Designing a minibinder against a bacterial MEKHLA domain-containing protein

Target sequence: MDNWKESRVQAELIFASYAKLLGKPLLELTSTDDLLEKMYFADFAILSHGTQDDPIFNFANQFALDKFELTWLDMRNLPSRYSAEAPSREERKALLDRVTQYGFIDDYQGVRISSTGKRFLIKQAVVWNLVDEEGVYRGQAAAFSQCEDL

Starting binder: NSEEFKSEQDEHFFKFQLYVLRNAFRNKGEERFMKVLKRTIKRFGGNKKAMKLLKEHLKKLIEENQ

Nothing here was measured in a binding experiment; every structure and outcome comes from computational prediction.

The first step mutates the binder's F16, in helix 1, to methionine (F16M), and predicted affinity is lower. F16 lies against target residues L70, L78, Y82, S83, S114 and S115, whereas methionine keeps only L78, Y82 and S115. A slim, flexible chain probably fills this site less well than an aromatic ring. The starting design remains the incumbent, the best so far and the basis for the next mutation.

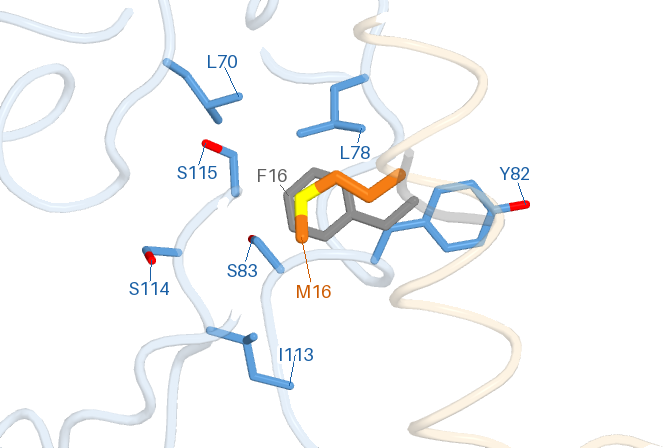
F16M, with the old side chain in gray, the new one in orange and target residues, including L70, L78 and Y82, in blue. Only one of the repeated predictions is pictured each time, with dashes for its possible hydrogen bonds; the text goes by what most predictions agree on, which may be fewer bonds.

Q17W and R32L together give much lower predicted affinity. In the incumbent, Q17 hydrogen-bonds to the backbone of target S115, while R32, in helix 2, hydrogen-bonds to the backbone of target E69 and forms a salt bridge with D74. The variant has no reliable docking position. Both mutations replace polar groups with hydrophobic bulk, and either could be responsible.

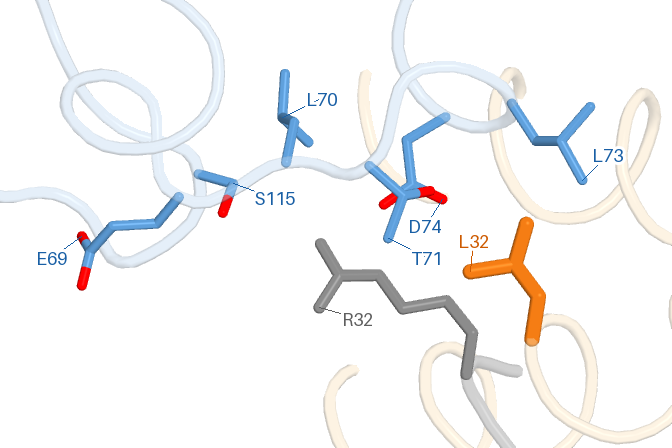
R32L near target E69, T71 and D74.

With R32H alone, predicted affinity is lower. Histidine, shorter than arginine and mostly uncharged, makes no lasting contact with the target. The binder's K28 picks up a salt bridge to target D74, but H12 and N23 lose hydrogen bonds to the target backbone. Arginine's reach and charge both appear useful here.

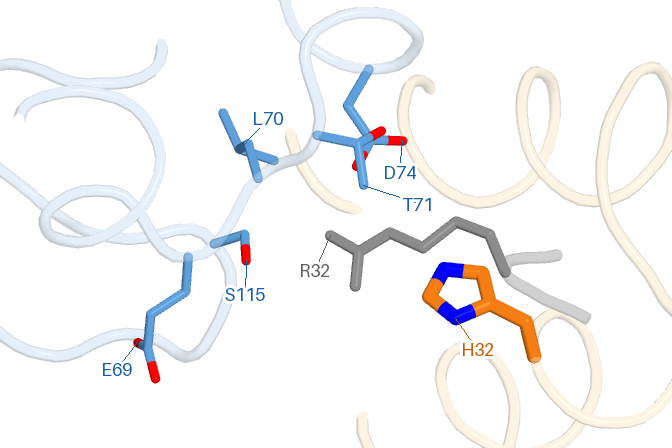
R32H near target E69 and D74.

Y19W lowers predicted affinity sharply. The binder's Y19, in helix 1, rests on target L78, P79 and Y82, and with tryptophan the complex cannot be modelled with confidence. The larger double ring may not fit there.

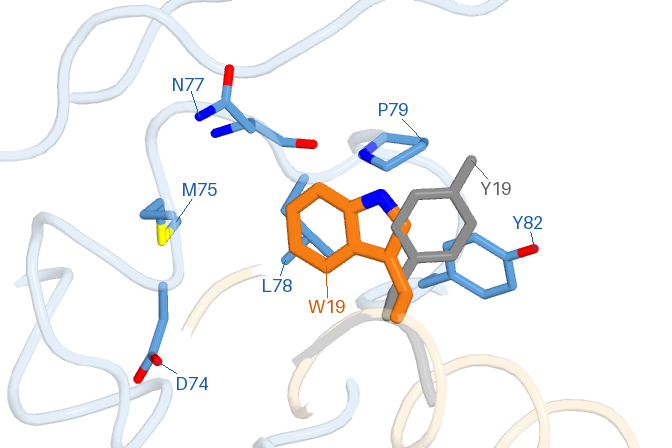
Y19W, overlaid on the incumbent's pose, near target L78, P79 and Y82.

For F16N, predicted affinity is much lower. No dependable binding mode emerges, plausibly because a small polar amide is a poor substitute for a ring lying against the target's L70, L78 and Y82.

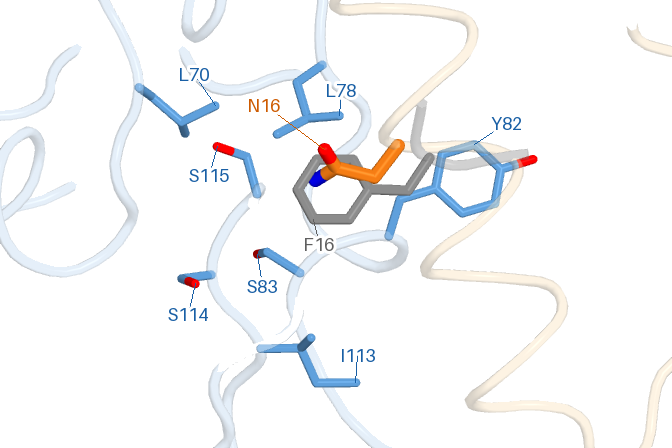
F16N among target L70, L78, Y82 and S83.

The next step pairs F13Y with F16A, and predicted affinity is far lower. The binder's F13, in helix 1, normally covers target I113, S115, T116 and G117, but this variant's placement is uncertain. Losing the F16 ring is a likely cause, given the earlier mutations there, although the pair does not separate the effects.

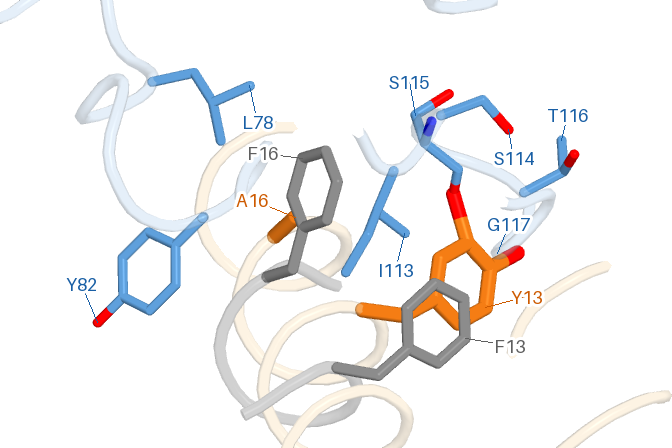
F13Y and F16A with target L78, Y82 and I113 through G117.

Combining K15A and Q17L, both in helix 1, yields lower predicted affinity. Alanine still touches target Y82, as lysine did. Leucine, however, cannot make glutamine's hydrogen bond to the target S115 backbone and only grazes that residue. The missing bond is a reasonable explanation, though neither mutation is tested alone.

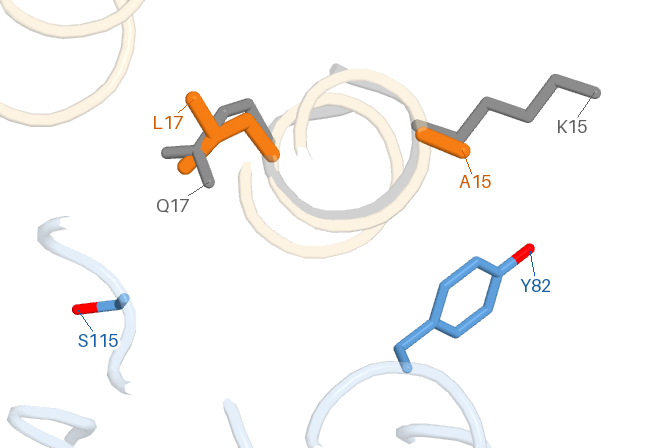
K15A and Q17L beside target Y82 and S115.

Predicted affinity is lower with Y19K. Lysine keeps the contact with target Y82 but gives up L78 and P79, which suggests that a charged, flexible chain is a poor match for these nonpolar neighbours.

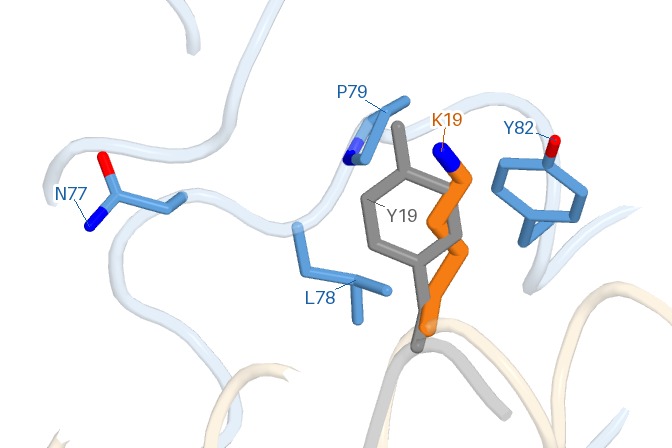
Y19K near target L78, P79 and Y82.

F13Y with N23Y leaves predicted affinity much lower. In the incumbent, N23 in helix 1 hydrogen-bonds to the backbone of target D74 and touches N77. A tyrosine may crowd that spot, but with both positions changed and no trustworthy model of the complex, the cause stays open.

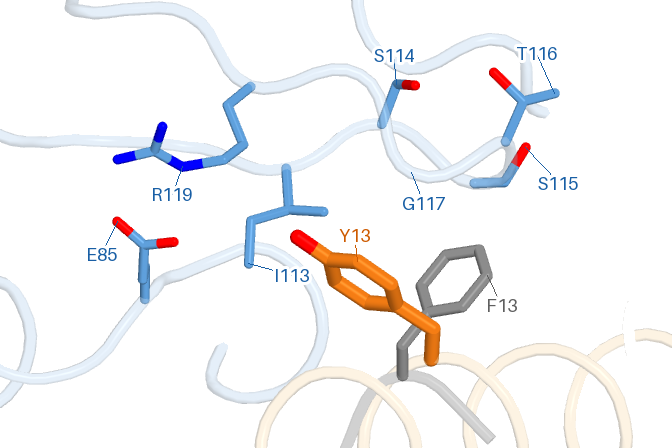
F13Y beside target I113, S115, T116 and G117.

After V20A, predicted affinity is far lower. The binder's V20, in helix 1, only brushes target L70 and D74, so its contacts do not explain why the variant fails to dock convincingly. Valine may help support the binder's own structure.

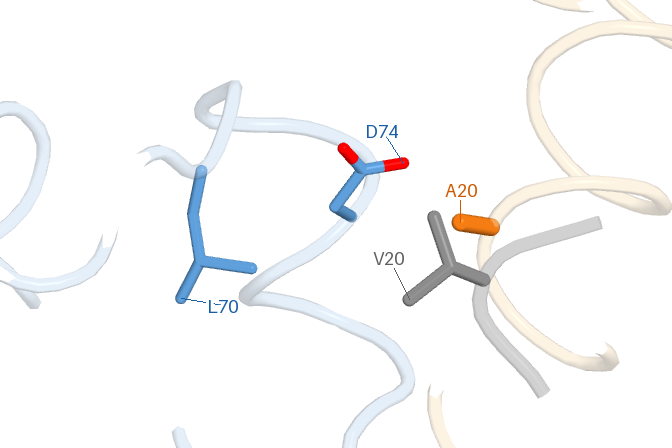
V20A near target L70 and D74.

R32Y and R39E, both in helix 2, also give much lower predicted affinity. The incumbent's R39 hydrogen-bonds to both the backbone and side chain of target S115, while R32 engages E69 and D74. The variant has no well-defined pose. Removing both positive charges and adding a negative one probably suits this acidic region badly.

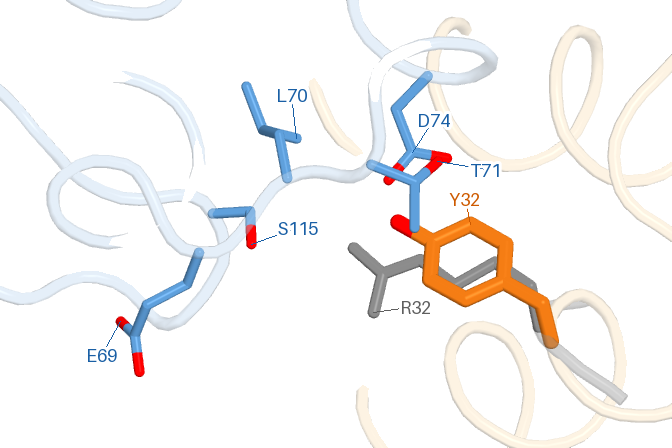
R32Y, overlaid on the incumbent's pose, near target E69 and D74.

With N23S, predicted affinity is higher. Asparagine bonded to the backbone of target D74 and touched N77; serine lies against D74 and hydrogen-bonds to its side chain. A short hydroxyl-bearing residue seems well suited to this carboxylate. The binder's R32 also gains contact with target T71, although H12 and N27 lose hydrogen bonds to the backbone of target Y82 and L73, respectively. This variant becomes the incumbent.

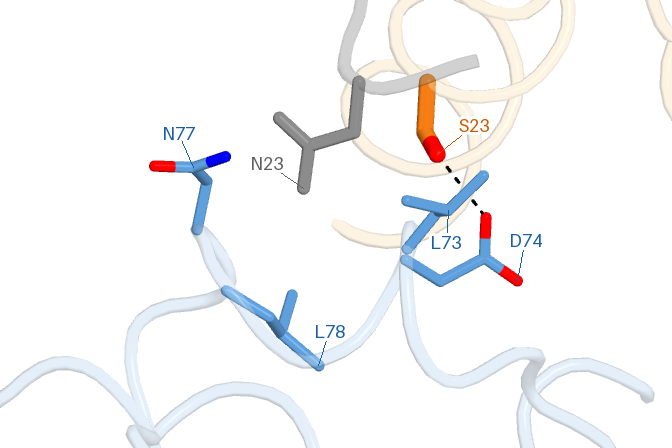
N23S beside target L73, D74 and N77.

Adding A24R in helix 1 leaves predicted affinity essentially unchanged. Alanine hardly reached target D74, whereas arginine forms a salt bridge with it. Meanwhile, the binder's R32 loses its own bridge to D74 and its bond to the E69 backbone. One arginine apparently replaces the other for no net gain, and the incumbent stays.

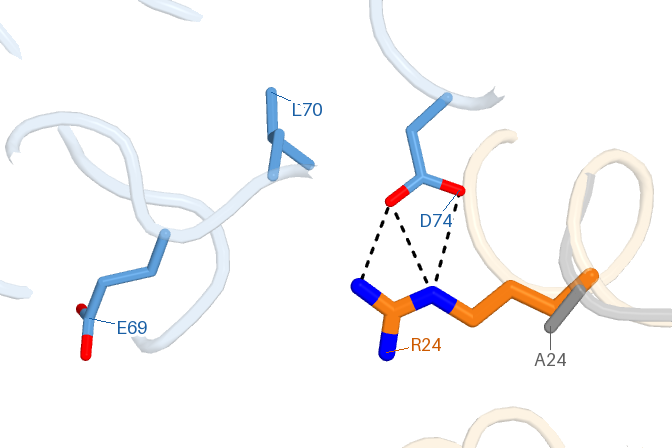
A24R near target E69, L70 and D74.

F13Y together with K15S gives lower predicted affinity. Serine preserves the contact with target Y82, while tyrosine keeps T116 and G117 but loses I113 and S115. The added hydroxyl may shift the ring off part of its site, though a contribution from K15S cannot be excluded.

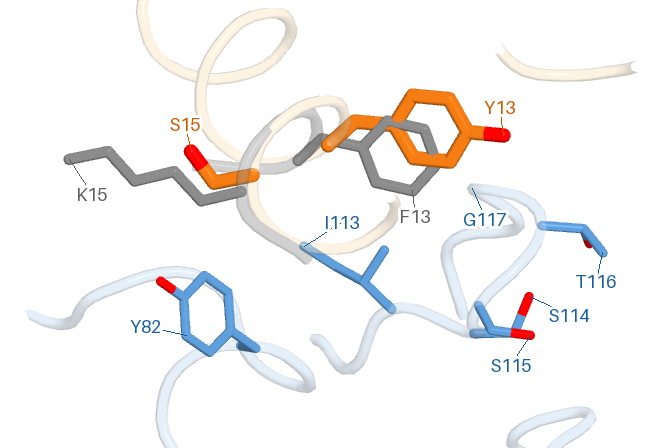
F13Y and K15S with target Y82 and I113 through G117.

Predicted affinity is much lower for V20F. Valine makes only glancing contact with target L70, D74 and S115, and phenylalanine leaves the binder without a credible placement. Since alanine also fared badly, this position may need a side chain close to valine's size.

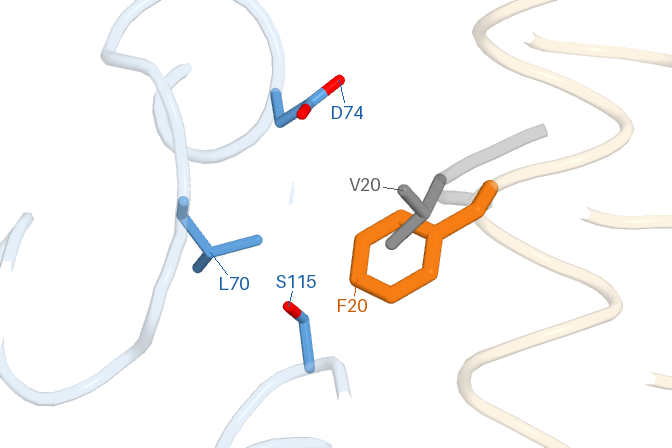
V20F near target L70, D74 and S115.

Y19V and N27S, both in helix 1, produce higher predicted affinity. Valine keeps target L78 and trades P79 and Y82 for N77, while serine largely withdraws from target L73, which asparagine touched. Elsewhere, the binder's Q9 gains a hydrogen bond to the backbone of target A84, H12 gains one to R81, and V20 settles against D74. The smaller side chains may let the helix seat better, but neither mutation can take the credit alone. Both are carried into the new incumbent.

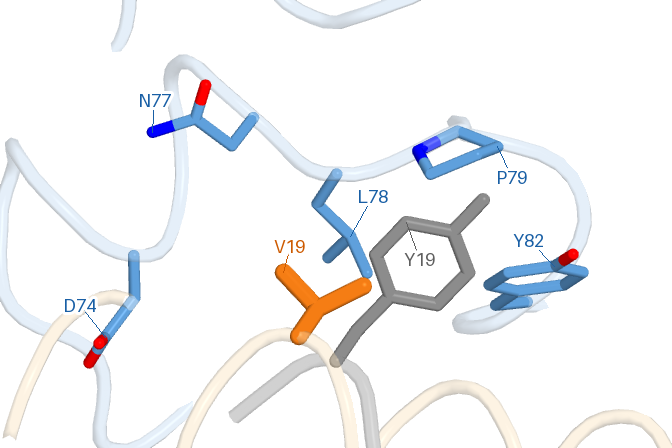
Y19V beside target N77, L78, P79 and Y82.

When R32P and R39K are introduced, predicted affinity is far lower. The incumbent's R32 holds target E69 and D74, and its R39 bonds to the S115 backbone and touches T116; the variant has no secure binding mode. Proline removes a charge and may distort helix 2, while lysine offers fewer hydrogen-bonding options than arginine, so either could contribute.

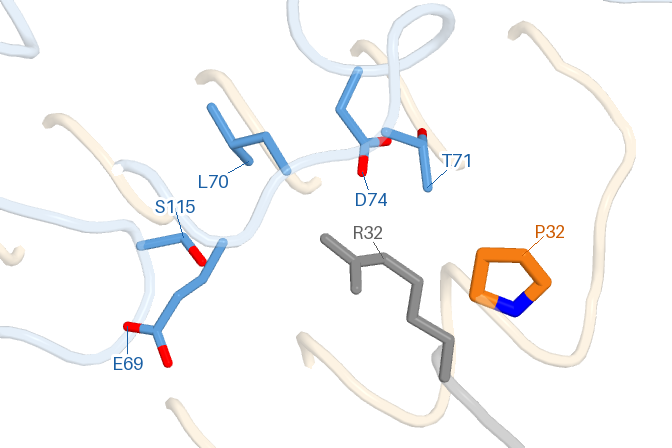
R32P near target E69 and D74.

The best design overall carries Y19V, N23S and N27S. Its predicted affinity is much higher than that of the starting binder, and its interface is modelled with confidence.

Final binder: NSEEFKSEQDEHFFKFQLVVLRSAFRSKGEERFMKVLKRTIKRFGGNKKAMKLLKEHLKKLIEENQ

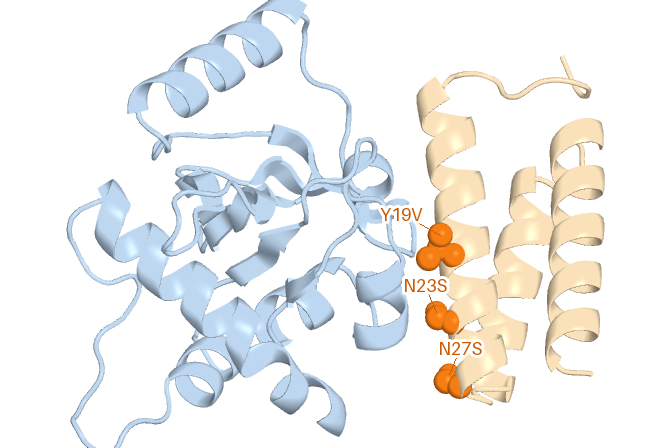
The final complex, with the target in pale blue, the binder in pale orange and the side chains that differ from the start as orange spheres.

Against this target, the predictions favor a binder with F16 on the patch around target L70, L78 and Y82, and F13 over target I113 and S115 through G117. Polar contacts surround these rings: the binder's Q9, H12 and K15 meet the target between R81 and E85, Q17 and R39 bond to the S115 backbone, and R32 reaches E69 and D74. The support for F13, K15, Q17 and R39 comes from paired mutations, and Q9 and H12 are never varied.

Further along helix 1, the predictions favor compact side chains: valine at 20, serine at 23 to bond with target D74, and valine at 19 together with serine at 27. They disfavor replacing the F16 ring, placing tryptophan or lysine at 19, shrinking or enlarging V20, and giving up R32. A second arginine facing target D74 brings no predicted benefit.